Mutating an antibody against an SH3 type 3 domain protein

The target is an SH3 type 3 domain protein from Bacillota: MSRIRDLAAALREQERPLLDQYRQLVEAATTETERRLAQMMYNYQRFQLQSLELFQDRVPERFQCFGVITHDDVNVRQRPSGKSQTLTRVGRGTPVIVMAFDGFWAEVQLVGGATGYVFKDYVRCEVGG

The starting antibody Fv, numbered sequentially along each chain: VH: QVQLQESGPGLVKPSETLSLTCTVSGFSITGDILHWVRQAPGKGLEWLGVIFEESYQKYNTPFTSRLTISVDTSKNQFSLKLSSVTAADTAVYYCARQDDNQILHWGQGTLVTVSS VL: EIVLTQSPDFQSVTPKEKVTITCRASQSVSSYLHWYQQKPDQSPKLLIKHASTLQSGIPSRFSGSGSGTDFTLTINSLEAEDAATYYCQQLYSTPVTFGQGTKLEIK

Predicted starting complex, target first:
Amino acid sequence: MSRIRDLAAALREQERPLLDQYRQLVEAATTETERRLAQMMYNYQRFQLQSLELFQDRVPERFQCFGVITHDDVNVRQRPSGKSQTLTRVGRGTPVIVMAFDGFWAEVQLVGGATGYVFKDYVRCEVGG
Amino acid sequence: QVQLQESGPGLVKPSETLSLTCTVSGFSITGDILHWVRQAPGKGLEWLGVIFEESYQKYNTPFTSRLTISVDTSKNQFSLKLSSVTAADTAVYYCARQDDNQILHWGQGTLVTVSS
Amino acid sequence: EIVLTQSPDFQSVTPKEKVTITCRASQSVSSYLHWYQQKPDQSPKLLIKHASTLQSGIPSRFSGSGSGTDFTLTINSLEAEDAATYYCQQLYSTPVTFGQGTKLEIK
């Protein structure tokens, strides 16, 4: 087991309890502004926690950006075509590794190591990644 | 064998709406990325826009306020509407079908003249 | 928007000569550049896909090269039937854009 996988697993264990604390922060909000800020912080913590799981998979040699799915019920397809078989569906907020953009398609790796193609307008590169 | 055929009025008056339909035969357009391209007489090719899965449309910048592209998979057709036309919109209009990552299948084109 | 600039705009060419047409992109399109041939009163026809891959059914005298911003279409030993206008086109990002065209005529 590689050193980076061990460190990511350790970080995930340390950060997992924080997600519940951020959920409590959301529940404590008494104004719309407070609720929206807390919800944003909860969403970032959840995304980060899920993203640490990507280190448990084989890291792809091709890398373009760290991305997020931006739409509900997005097809992950076998080939870069709306006619090809849907391998699975992913929802808004799902972290992915974008290996390449290819015309209107993004080639992505999911948590668990599965790869496929997503229509590029349904995935966004995250800043800083 | 895939064939695309443009149809619609060849003459449109200024300020009115240009409407064209592309009928596709030999293949279902479900899941295809579908384009409209035009060519003014003696000029080059100009991309107008694209449609995917009825809900994704992208139009070339000069046309964003005047252009609507739609698809009807039950009729195996997709359509173009260009509002408020002027003489500058006189052109041959092509429908085209993208196969994977290149535009491979083109219609024969139809000339639309904008004139009083 | 990615602007594609072709050179030359027009060329009058003797049969059997080698012809070279260039296409320069205003920013990188990687290898997602395609070449089309258009004869008078006809729709465009795909010649070369992904900068260098010859489309099925296209004569081997056509070839393409390049990546990034600089691309070349070559016709080795021009035939009379090759008189046409040639366009480069990028499908790397929207808006999809074409070069302004290169018209080849036979002397």
């Amino acid at each position: 087991m590689s050193r980076i996988r061990d460190l990511a697993a350790a970080l995930r264990e340390q950060e997992r309890p924080l997600l519940d604390q951020y959920r409590q922060l959301v529940e404590a909000a008494t104004t719309e502004t407070e609720r929206r800020l807390a919800q944003m912080m909860y969403n970032y913590q959840r995304f980060q926690l899920q993203s640490l799981e990507l280190f448990q998979d084989r890291v792809p040699e091709r890398f373009q950006c760290f991305g997020v799915i931006t739409h509900d019920d997005v097809n992950v397809r076998q080939r870069p075509s709306g006619k090809s078989q849907t391998l699975t569906r992913v929802g808004r907020g799902t972290p992915v590794i974008v290996m390449a953009f290819d015309g209107f398609w993004a080639e992505v790796q999911l948590v668990g190591g599965a790869t496929g193609y997503v229509f590029k307008d349904y995935v966004r590169c995250e800043v800083g990644g | 064998q895939v064939q695309l055929q443009e149809s619609g009025p060849g003459l449109v008056k200024p300020s009115e709406t240009l409407s064209l339909t592309c009928t596709v035969s030999g293949f279902s357009i479900t899941g295809d990325i579908l384009h409209w391209v035009r060519q003014a007489p003696g000029k080059g090719l100009e991309w107008l826009g694209v449609i995917f899965e009825e809900s994704y449309q992208k139009y070339n910048t000069p046309f964003t306020s005047r252009l609507t592209i739609s698809v009807d998979t039950s009729k195996n057709q997709f359509s173009l509407k260009l509002s408020s036309v002027t003489a500058a919109d006189t052109a041959v209009y092509y429908c085209a079908r993208q196969d994977d990552n290149q535009i491979l299948h083109w219609g024969q084109g139809t000339l639309v003249t904008v004139s009083s | 928007e990615i602007v594609l600039t072709q050179s030359p705009d027009f060329q009058s060419v003797t049969p059997k000569e080698k012809v070279t047409i260039t296409c320069r992109a205003s920013q990188s399109v990687s290898s997602y550049l395609h070449w089309y041939q258009q004869k008078p009163d006809q729709s465009p026809k795909l010649l070369i896909k992904h900068a260098s891959t010859l489309q099925s059914g296209i004569p081997s005298r056509f070839s393409g090269s390049g990546s990034g911003t600089d691309f070349t279409l070559t016709i080795n030993s021009l035939e009379a039937e090759d008189a046409a206008t040639y366009y480069c086109q990028q499908l790397y990002s929207t808006p999809v854009t074409f070069g302004q065209g290169t018209k080849l005529e036979i002397k």

All structures, and all verdicts on whether binding grows, weakens or holds, are computed rather than measured.

1. What does heavy-chain Gly31Asp + Glu54Val do? Predicted affinity decreases. Gly31 in CDR-H1 only grazes target Gly82 and Lys83, while Glu54 in CDR-H2 has no steady partner. An acid near a lysine looks attractive, but the mutant cannot be placed reliably on the target, so the cause stays open.

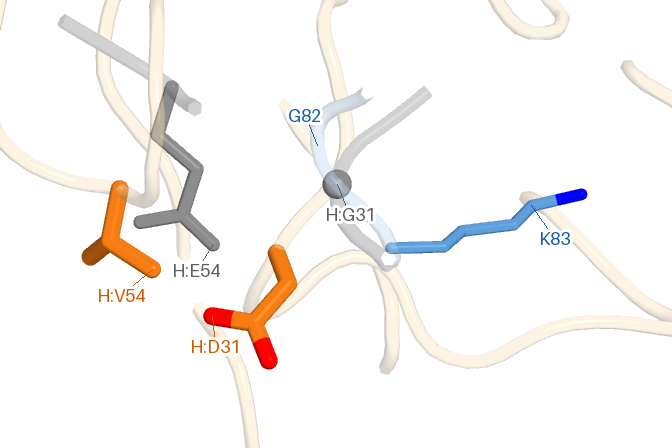
Heavy-chain Gly31Asp + Glu54Val, with old side chains gray, new ones orange, and target Gly82 and Lys83 blue. The close-ups each come from a single predicted structure, whose polar contacts are dashed; a bond that most other predictions lack is treated as absent in the text.

2. How does heavy-chain Asp32Asn fare on its own? The predicted effect is negative. Asp32 rests against target Lys83 and forms a salt bridge with it. The mutant's binding geometry is uncertain, but asparagine keeps roughly the same shape without the charge, suggesting that the charge matters.

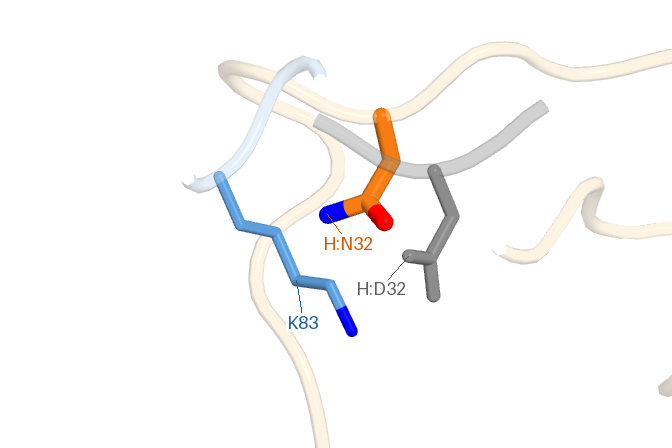
Heavy-chain Asp32Asn beside target Lys83.

3. What about heavy-chain Gly31Gln + Tyr56Arg? The pair is computed to be unfavorable. Tyr56 in CDR-H2 lies against target Phe119 and Asp121. Arginine could in principle pair with that aspartate, but no dependable complex emerges. Losing the ring may hurt, as may adding a side chain at position 31.

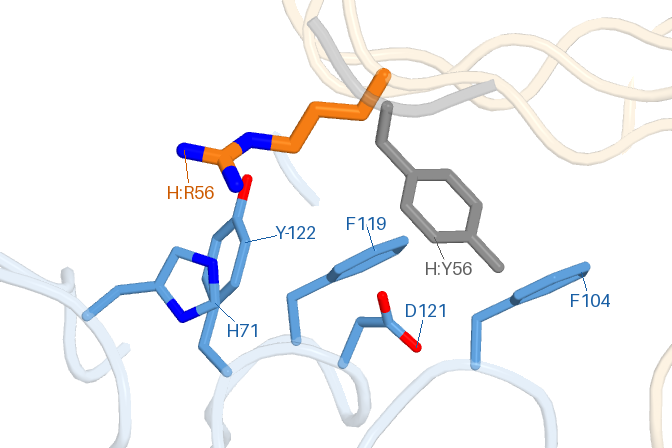
Heavy-chain Tyr56Arg laid onto the baseline's pose, near target Phe119, Asp121 and Tyr122.

4. Does heavy-chain Gly31Tyr + Asp32Glu change binding? Predicted affinity is lower, and the new contacts are unresolved. Glutamate keeps the charge that pairs with target Lys83, so its extra length or the bulky tyrosine next door may be responsible.

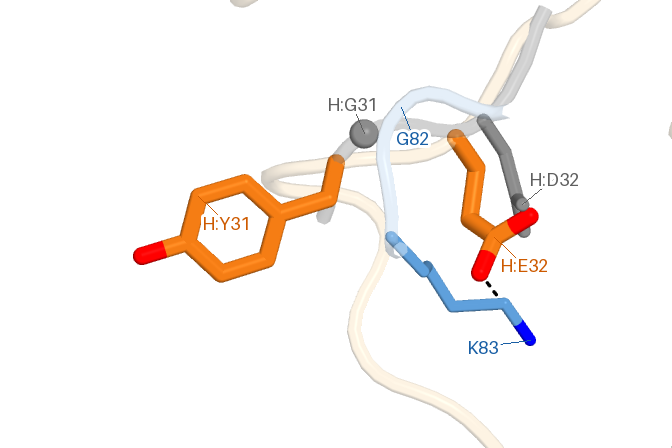
Heavy-chain Gly31Tyr + Asp32Glu with target Gly82 and Lys83.

5. What follows from heavy-chain Asp32Met + Phe52Leu? This mutant is predicted to be damaging. It removes both the charge facing target Lys83 and the ring touching target Gly82, Trp105 and Phe119. Its placement is unreliable, and either loss could account for the result.

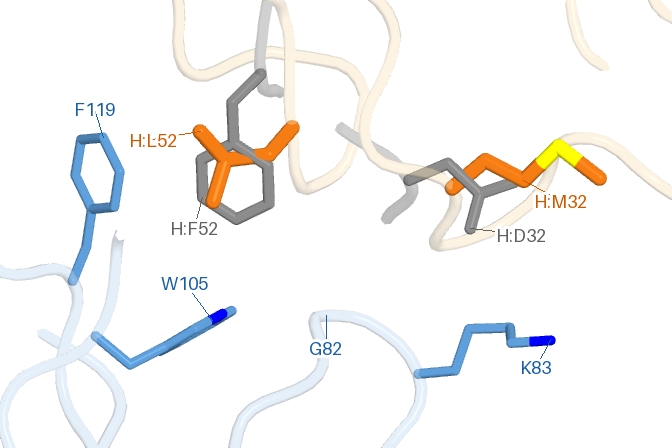
Heavy-chain Asp32Met + Phe52Leu with target Gly82, Lys83, Trp105 and Phe119.

6. How does heavy-chain Tyr56Ile + light-chain Tyr92His compare? Predicted affinity decreases, with no clear bound arrangement. In the baseline, Tyr92 in CDR-L3 hydrogen-bonds to target Lys120 through its backbone, which histidine could also do. Suspicion therefore falls on losing the Tyr56 ring beside target Phe119, though neither mutation is isolated.

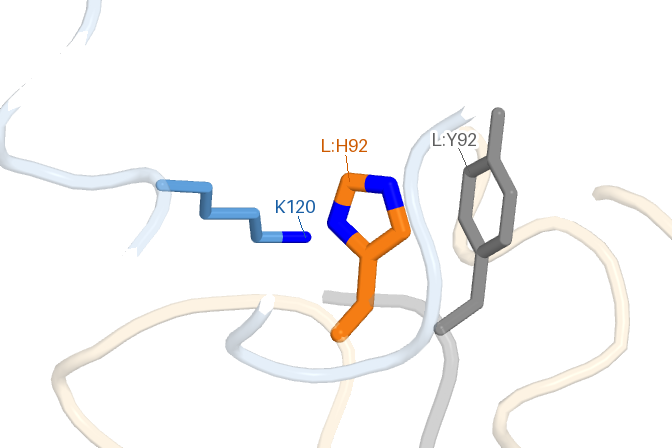
Light-chain Tyr92His beside target Lys120.

7. What happens with heavy-chain Glu53Asp + light-chain Leu91Tyr? Predicted affinity increases, and this mutant becomes the baseline. Tyr91 touches target Phe104 as leucine did, now offering an aromatic partner. The shorter Asp53 gives up a salt bridge with target Arg77 and only brushes that area.

Elsewhere in the heavy chain, Phe52 and Tyr56 gain contact with target Tyr122, and Asp100 hydrogen-bonds to target Ser81. Asn101 loses its hydrogen bond to target Asp102, and Asp32 keeps only its salt bridge to target Lys83. The gains plausibly outweigh the losses, but neither mutation can take sole credit.

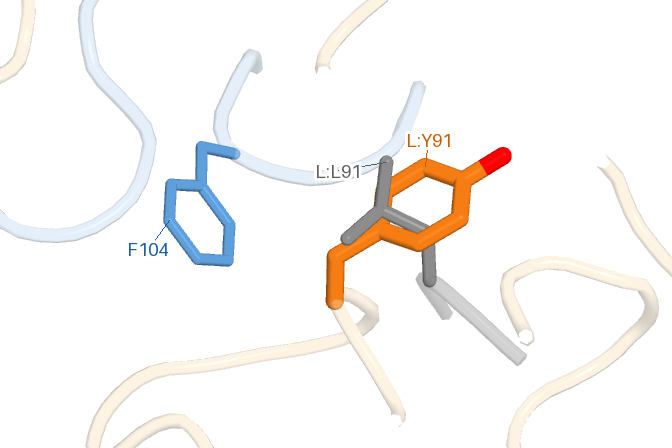
Light-chain Leu91Tyr beside target Phe104.

8. Does heavy-chain Ser28Gly + Ile33Leu make a difference? It is predicted to be tolerated, with affinity about unchanged, and the baseline stays. Gly28 retains the backbone hydrogen bond to target Lys83, which needs no side chain. Leu33 meets target Phe104 and Phe119, as the similarly hydrophobic isoleucine does.

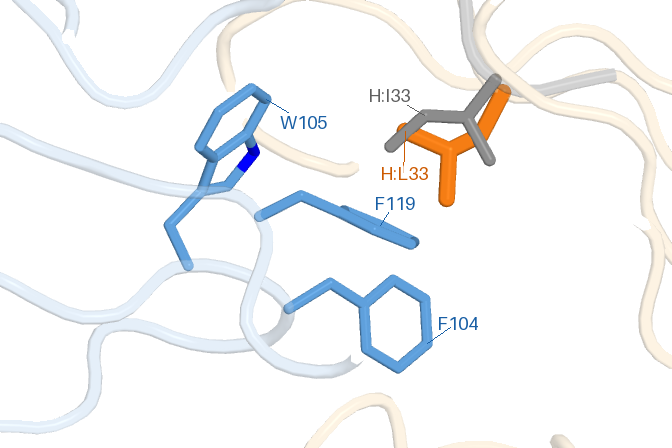
Heavy-chain Ile33Leu among target Phe104, Trp105 and Phe119.

9. What is the effect of heavy-chain Asp32Trp + Lys58Asn? Predicted affinity is far lower. Lys58 makes only glancing contact with target Asp121, whereas Asp32 holds the salt bridge to target Lys83. Replacing that small acid with a large neutral ring seems the likelier cause, though there is no trustworthy structure to check.

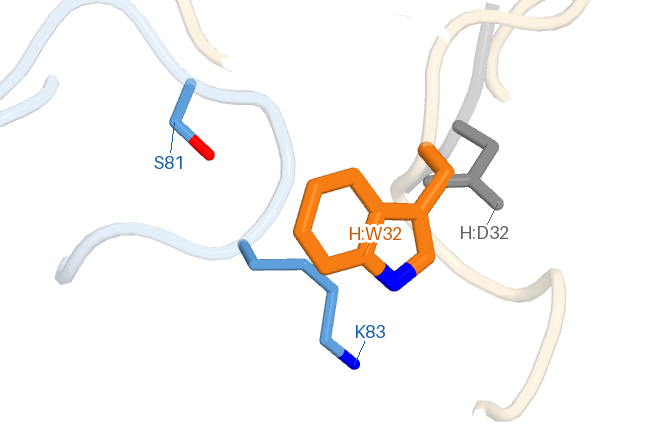
Heavy-chain Asp32Trp with target Ser81 and Lys83.

10. Where does heavy-chain Thr30Ile + Gln98Met lead? The pair is predicted to be advantageous and joins the baseline. Ile30 keeps the backbone hydrogen bond to target Lys83, and Met98 in CDR-H3 keeps the contact with target Phe104. Light-chain Thr94 loses a hydrogen bond to target Asp121. Methionine may suit a phenyl ring better than polar glutamine does, but the contacts alone do not explain the gain.

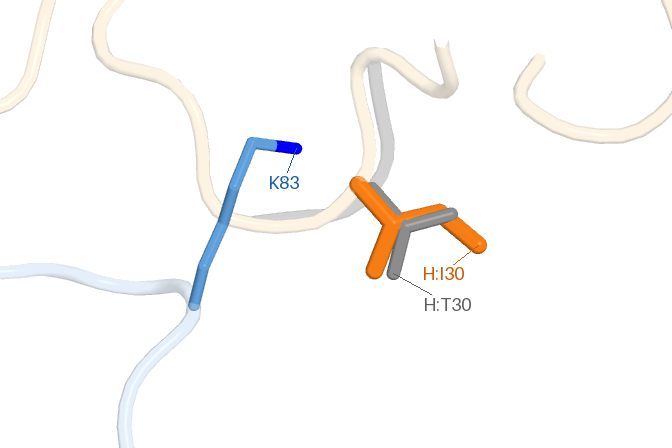
Heavy-chain Thr30Ile beside target Lys83.

11. How about heavy-chain Asp32Asn + Asp100Ser? The predicted effect is strongly negative. In this baseline, Asp32 pairs with target Lys83, while Asp100 forms a salt bridge with target Arg79 and a hydrogen bond with Ser81. The mutant's position is uncertain, but removing both acids probably spoils the match to this basic stretch.

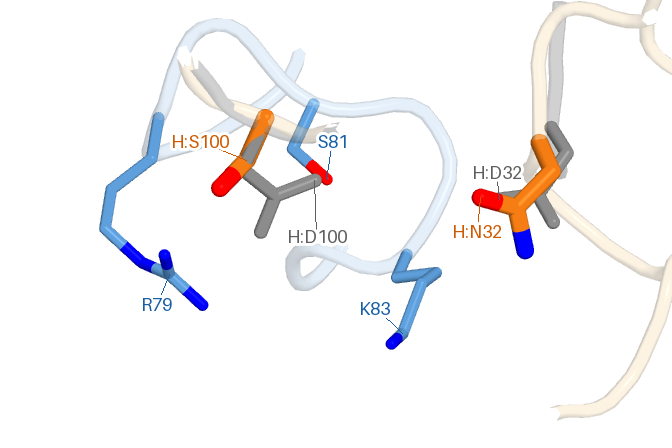
Heavy-chain Asp32Asn + Asp100Ser with target Arg79, Ser81 and Lys83.

12. What does heavy-chain Gln102Arg bring? It is computed to be unfavorable. Gln102 hydrogen-bonds to the backbone of target Asp102 and Phe104 and lies against Gly103. Arginine instead bonds to the backbone of target Pro80 and Asp102 and forms a salt bridge with the latter.

Meanwhile, heavy-chain Ile33 loses target Trp105, light-chain Tyr32 loses its bond to the target Phe101 backbone, and light-chain Tyr91 loses target Gly103. The longer side chain apparently disturbs more than its salt bridge repays.

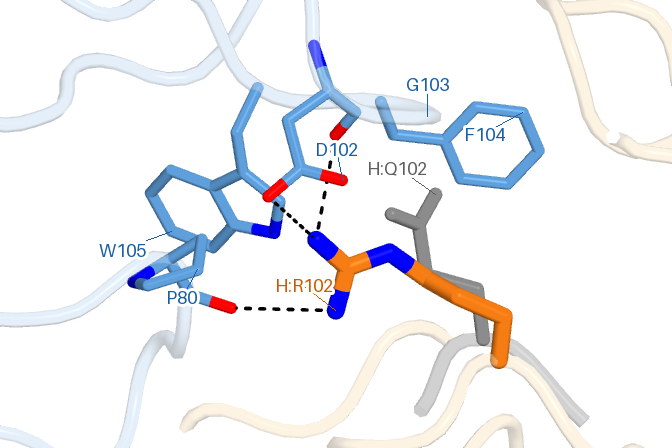
Heavy-chain Gln102Arg with target Pro80, Asp102, Gly103 and Phe104.

13. How does heavy-chain Phe27Ala + Gly31Gln turn out? Predicted affinity is lower. Gln31 settles against target Gly82, but Ala27 loses the ring's contact with target Lys83, and heavy-chain Arg97 now sits near that like-charged lysine. These costs may outweigh both the new contact and a restored hydrogen bond from light-chain Thr94 to target Asp121.

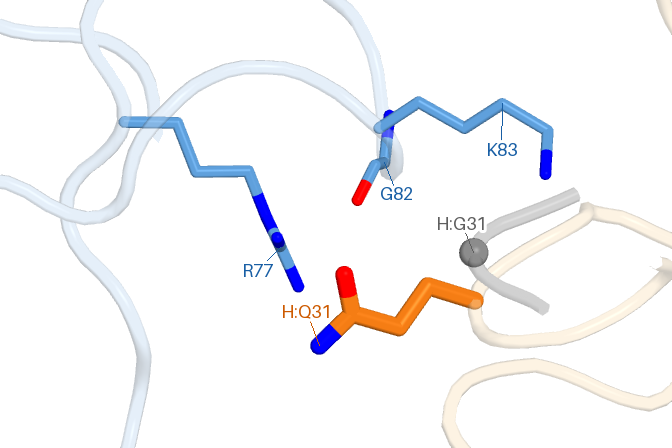
Heavy-chain Gly31Gln with target Arg77, Gly82 and Lys83.

14. What comes of heavy-chain Asp32Ile + light-chain Tyr91Met? Predicted affinity decreases sharply. Ile32 has no steady partner, and Met91 touches target Phe104 where the baseline's tyrosine touches Gly103. In the heavy chain, Ser28 loses its bond to target Lys83, and Ile33 leaves target Phe104 and Trp105.

Heavy-chain Asp53 gains bonds to target Asn75 and Arg77, and heavy-chain Gln102 meets target Phe104, but these seem unable to offset the lost Lys83 salt bridge and a loosened CDR-H1.

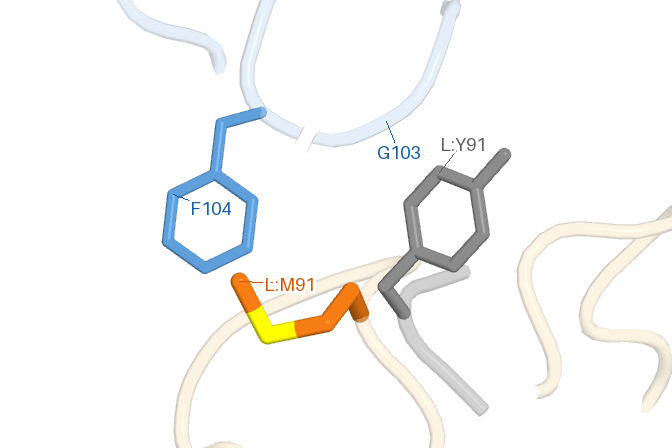
Light-chain Tyr91Met with target Gly103 and Phe104.

15. Does heavy-chain Asp32Glu + Tyr56Ile shift the balance? It is predicted to be severely damaging, and yields no convincing complex. Tyr56 lies against target Phe119, Asp121 and Tyr122 and hydrogen-bonds to Asp121. Isoleucine has neither ring nor hydroxyl, and glutamate may be too long for the bridge to target Lys83. Both could contribute.

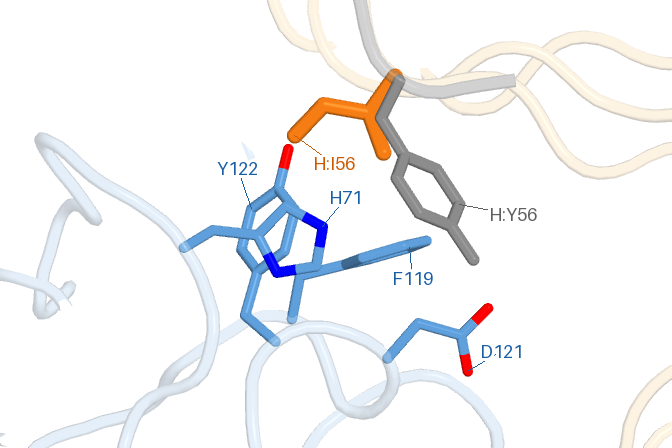
Heavy-chain Tyr56Ile laid onto the baseline's pose, near target Phe119, Asp121 and Tyr122.

16. What does light-chain Pro95Ser do? Predicted affinity is higher, and the mutation is kept. Neither residue makes steady contact with the target, so the effect appears indirect. Target Asp121 gains a salt bridge from heavy-chain Lys58 and a hydrogen bond from light-chain Thr94, while light-chain Tyr91 moves from target Gly103 to Phe104. Removing proline's backbone constraint may let CDR-L3 settle more favorably.

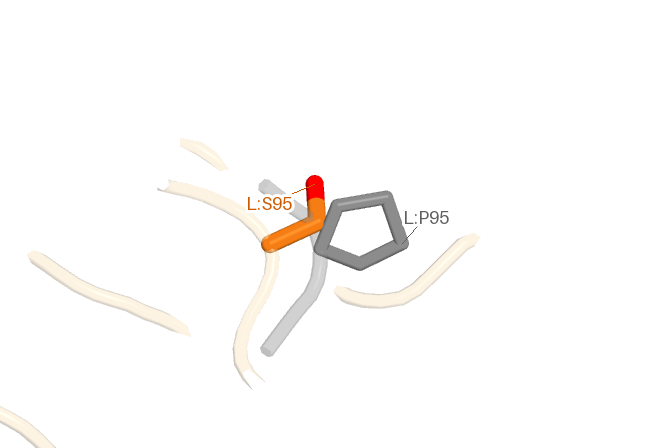
Light-chain Pro95Ser, with no target residue close enough to draw.

The best design combines heavy-chain Thr30Ile + Glu53Asp + Gln98Met with light-chain Leu91Tyr + Pro95Ser. Its predicted affinity is far higher than the starting antibody's, and its interface is modelled with moderate confidence.

Its sequence: VH: QVQLQESGPGLVKPSETLSLTCTVSGFSIIGDILHWVRQAPGKGLEWLGVIFDESYQKYNTPFTSRLTISVDTSKNQFSLKLSSVTAADTAVYYCARMDDNQILHWGQGTLVTVSS VL: EIVLTQSPDFQSVTPKEKVTITCRASQSVSSYLHWYQQKPDQSPKLLIKHASTLQSGIPSRFSGSGSGTDFTLTINSLEAEDAATYYCQQYYSTSVTFGQGTKLEIK

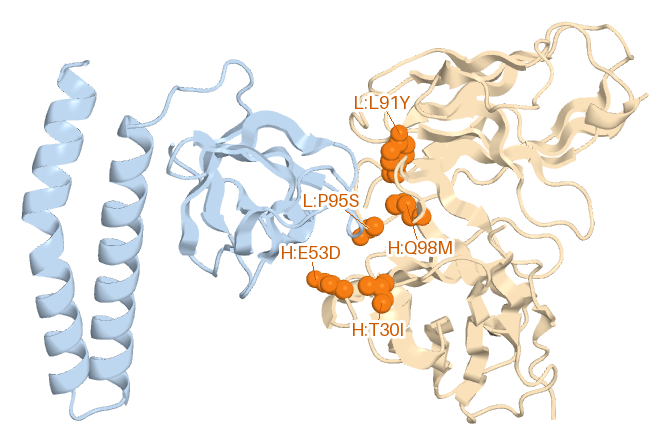
The final complex, with the target pale blue, the antibody pale orange and mutated side chains as orange spheres.

The predictions favor a binder that surrounds the target's aromatic patch of Phe104, Trp105, Phe119 and Tyr122 with hydrophobic or aromatic side chains. Here those include heavy-chain Ile33 (leucine appears tolerated), Phe52, Tyr56 and Met98, plus light-chain Tyr91.

Around that patch, they favor well-placed polar partners. Target Lys83 takes a short acid at heavy-chain 32, the ring of heavy-chain Phe27, and backbone bonds from heavy-chain 28 and 30, where side chains can vary. Heavy-chain Asp100 serves target Ser81, and heavy-chain Gln102 fits the backbone around target Gly103. Target Asp121 takes heavy-chain Tyr56 and Lys58 and light-chain Thr94, apparently helped by serine at light-chain 95.

The clearest things to avoid in the heavy chain are neutralizing Asp32 and putting arginine at 102. Every mutant replacing Asp32, even with glutamate, has lower predicted affinity. So does every mutant replacing heavy-chain Phe27, Gly31, Phe52, Tyr56 or Asp100, although that evidence comes only from paired mutations.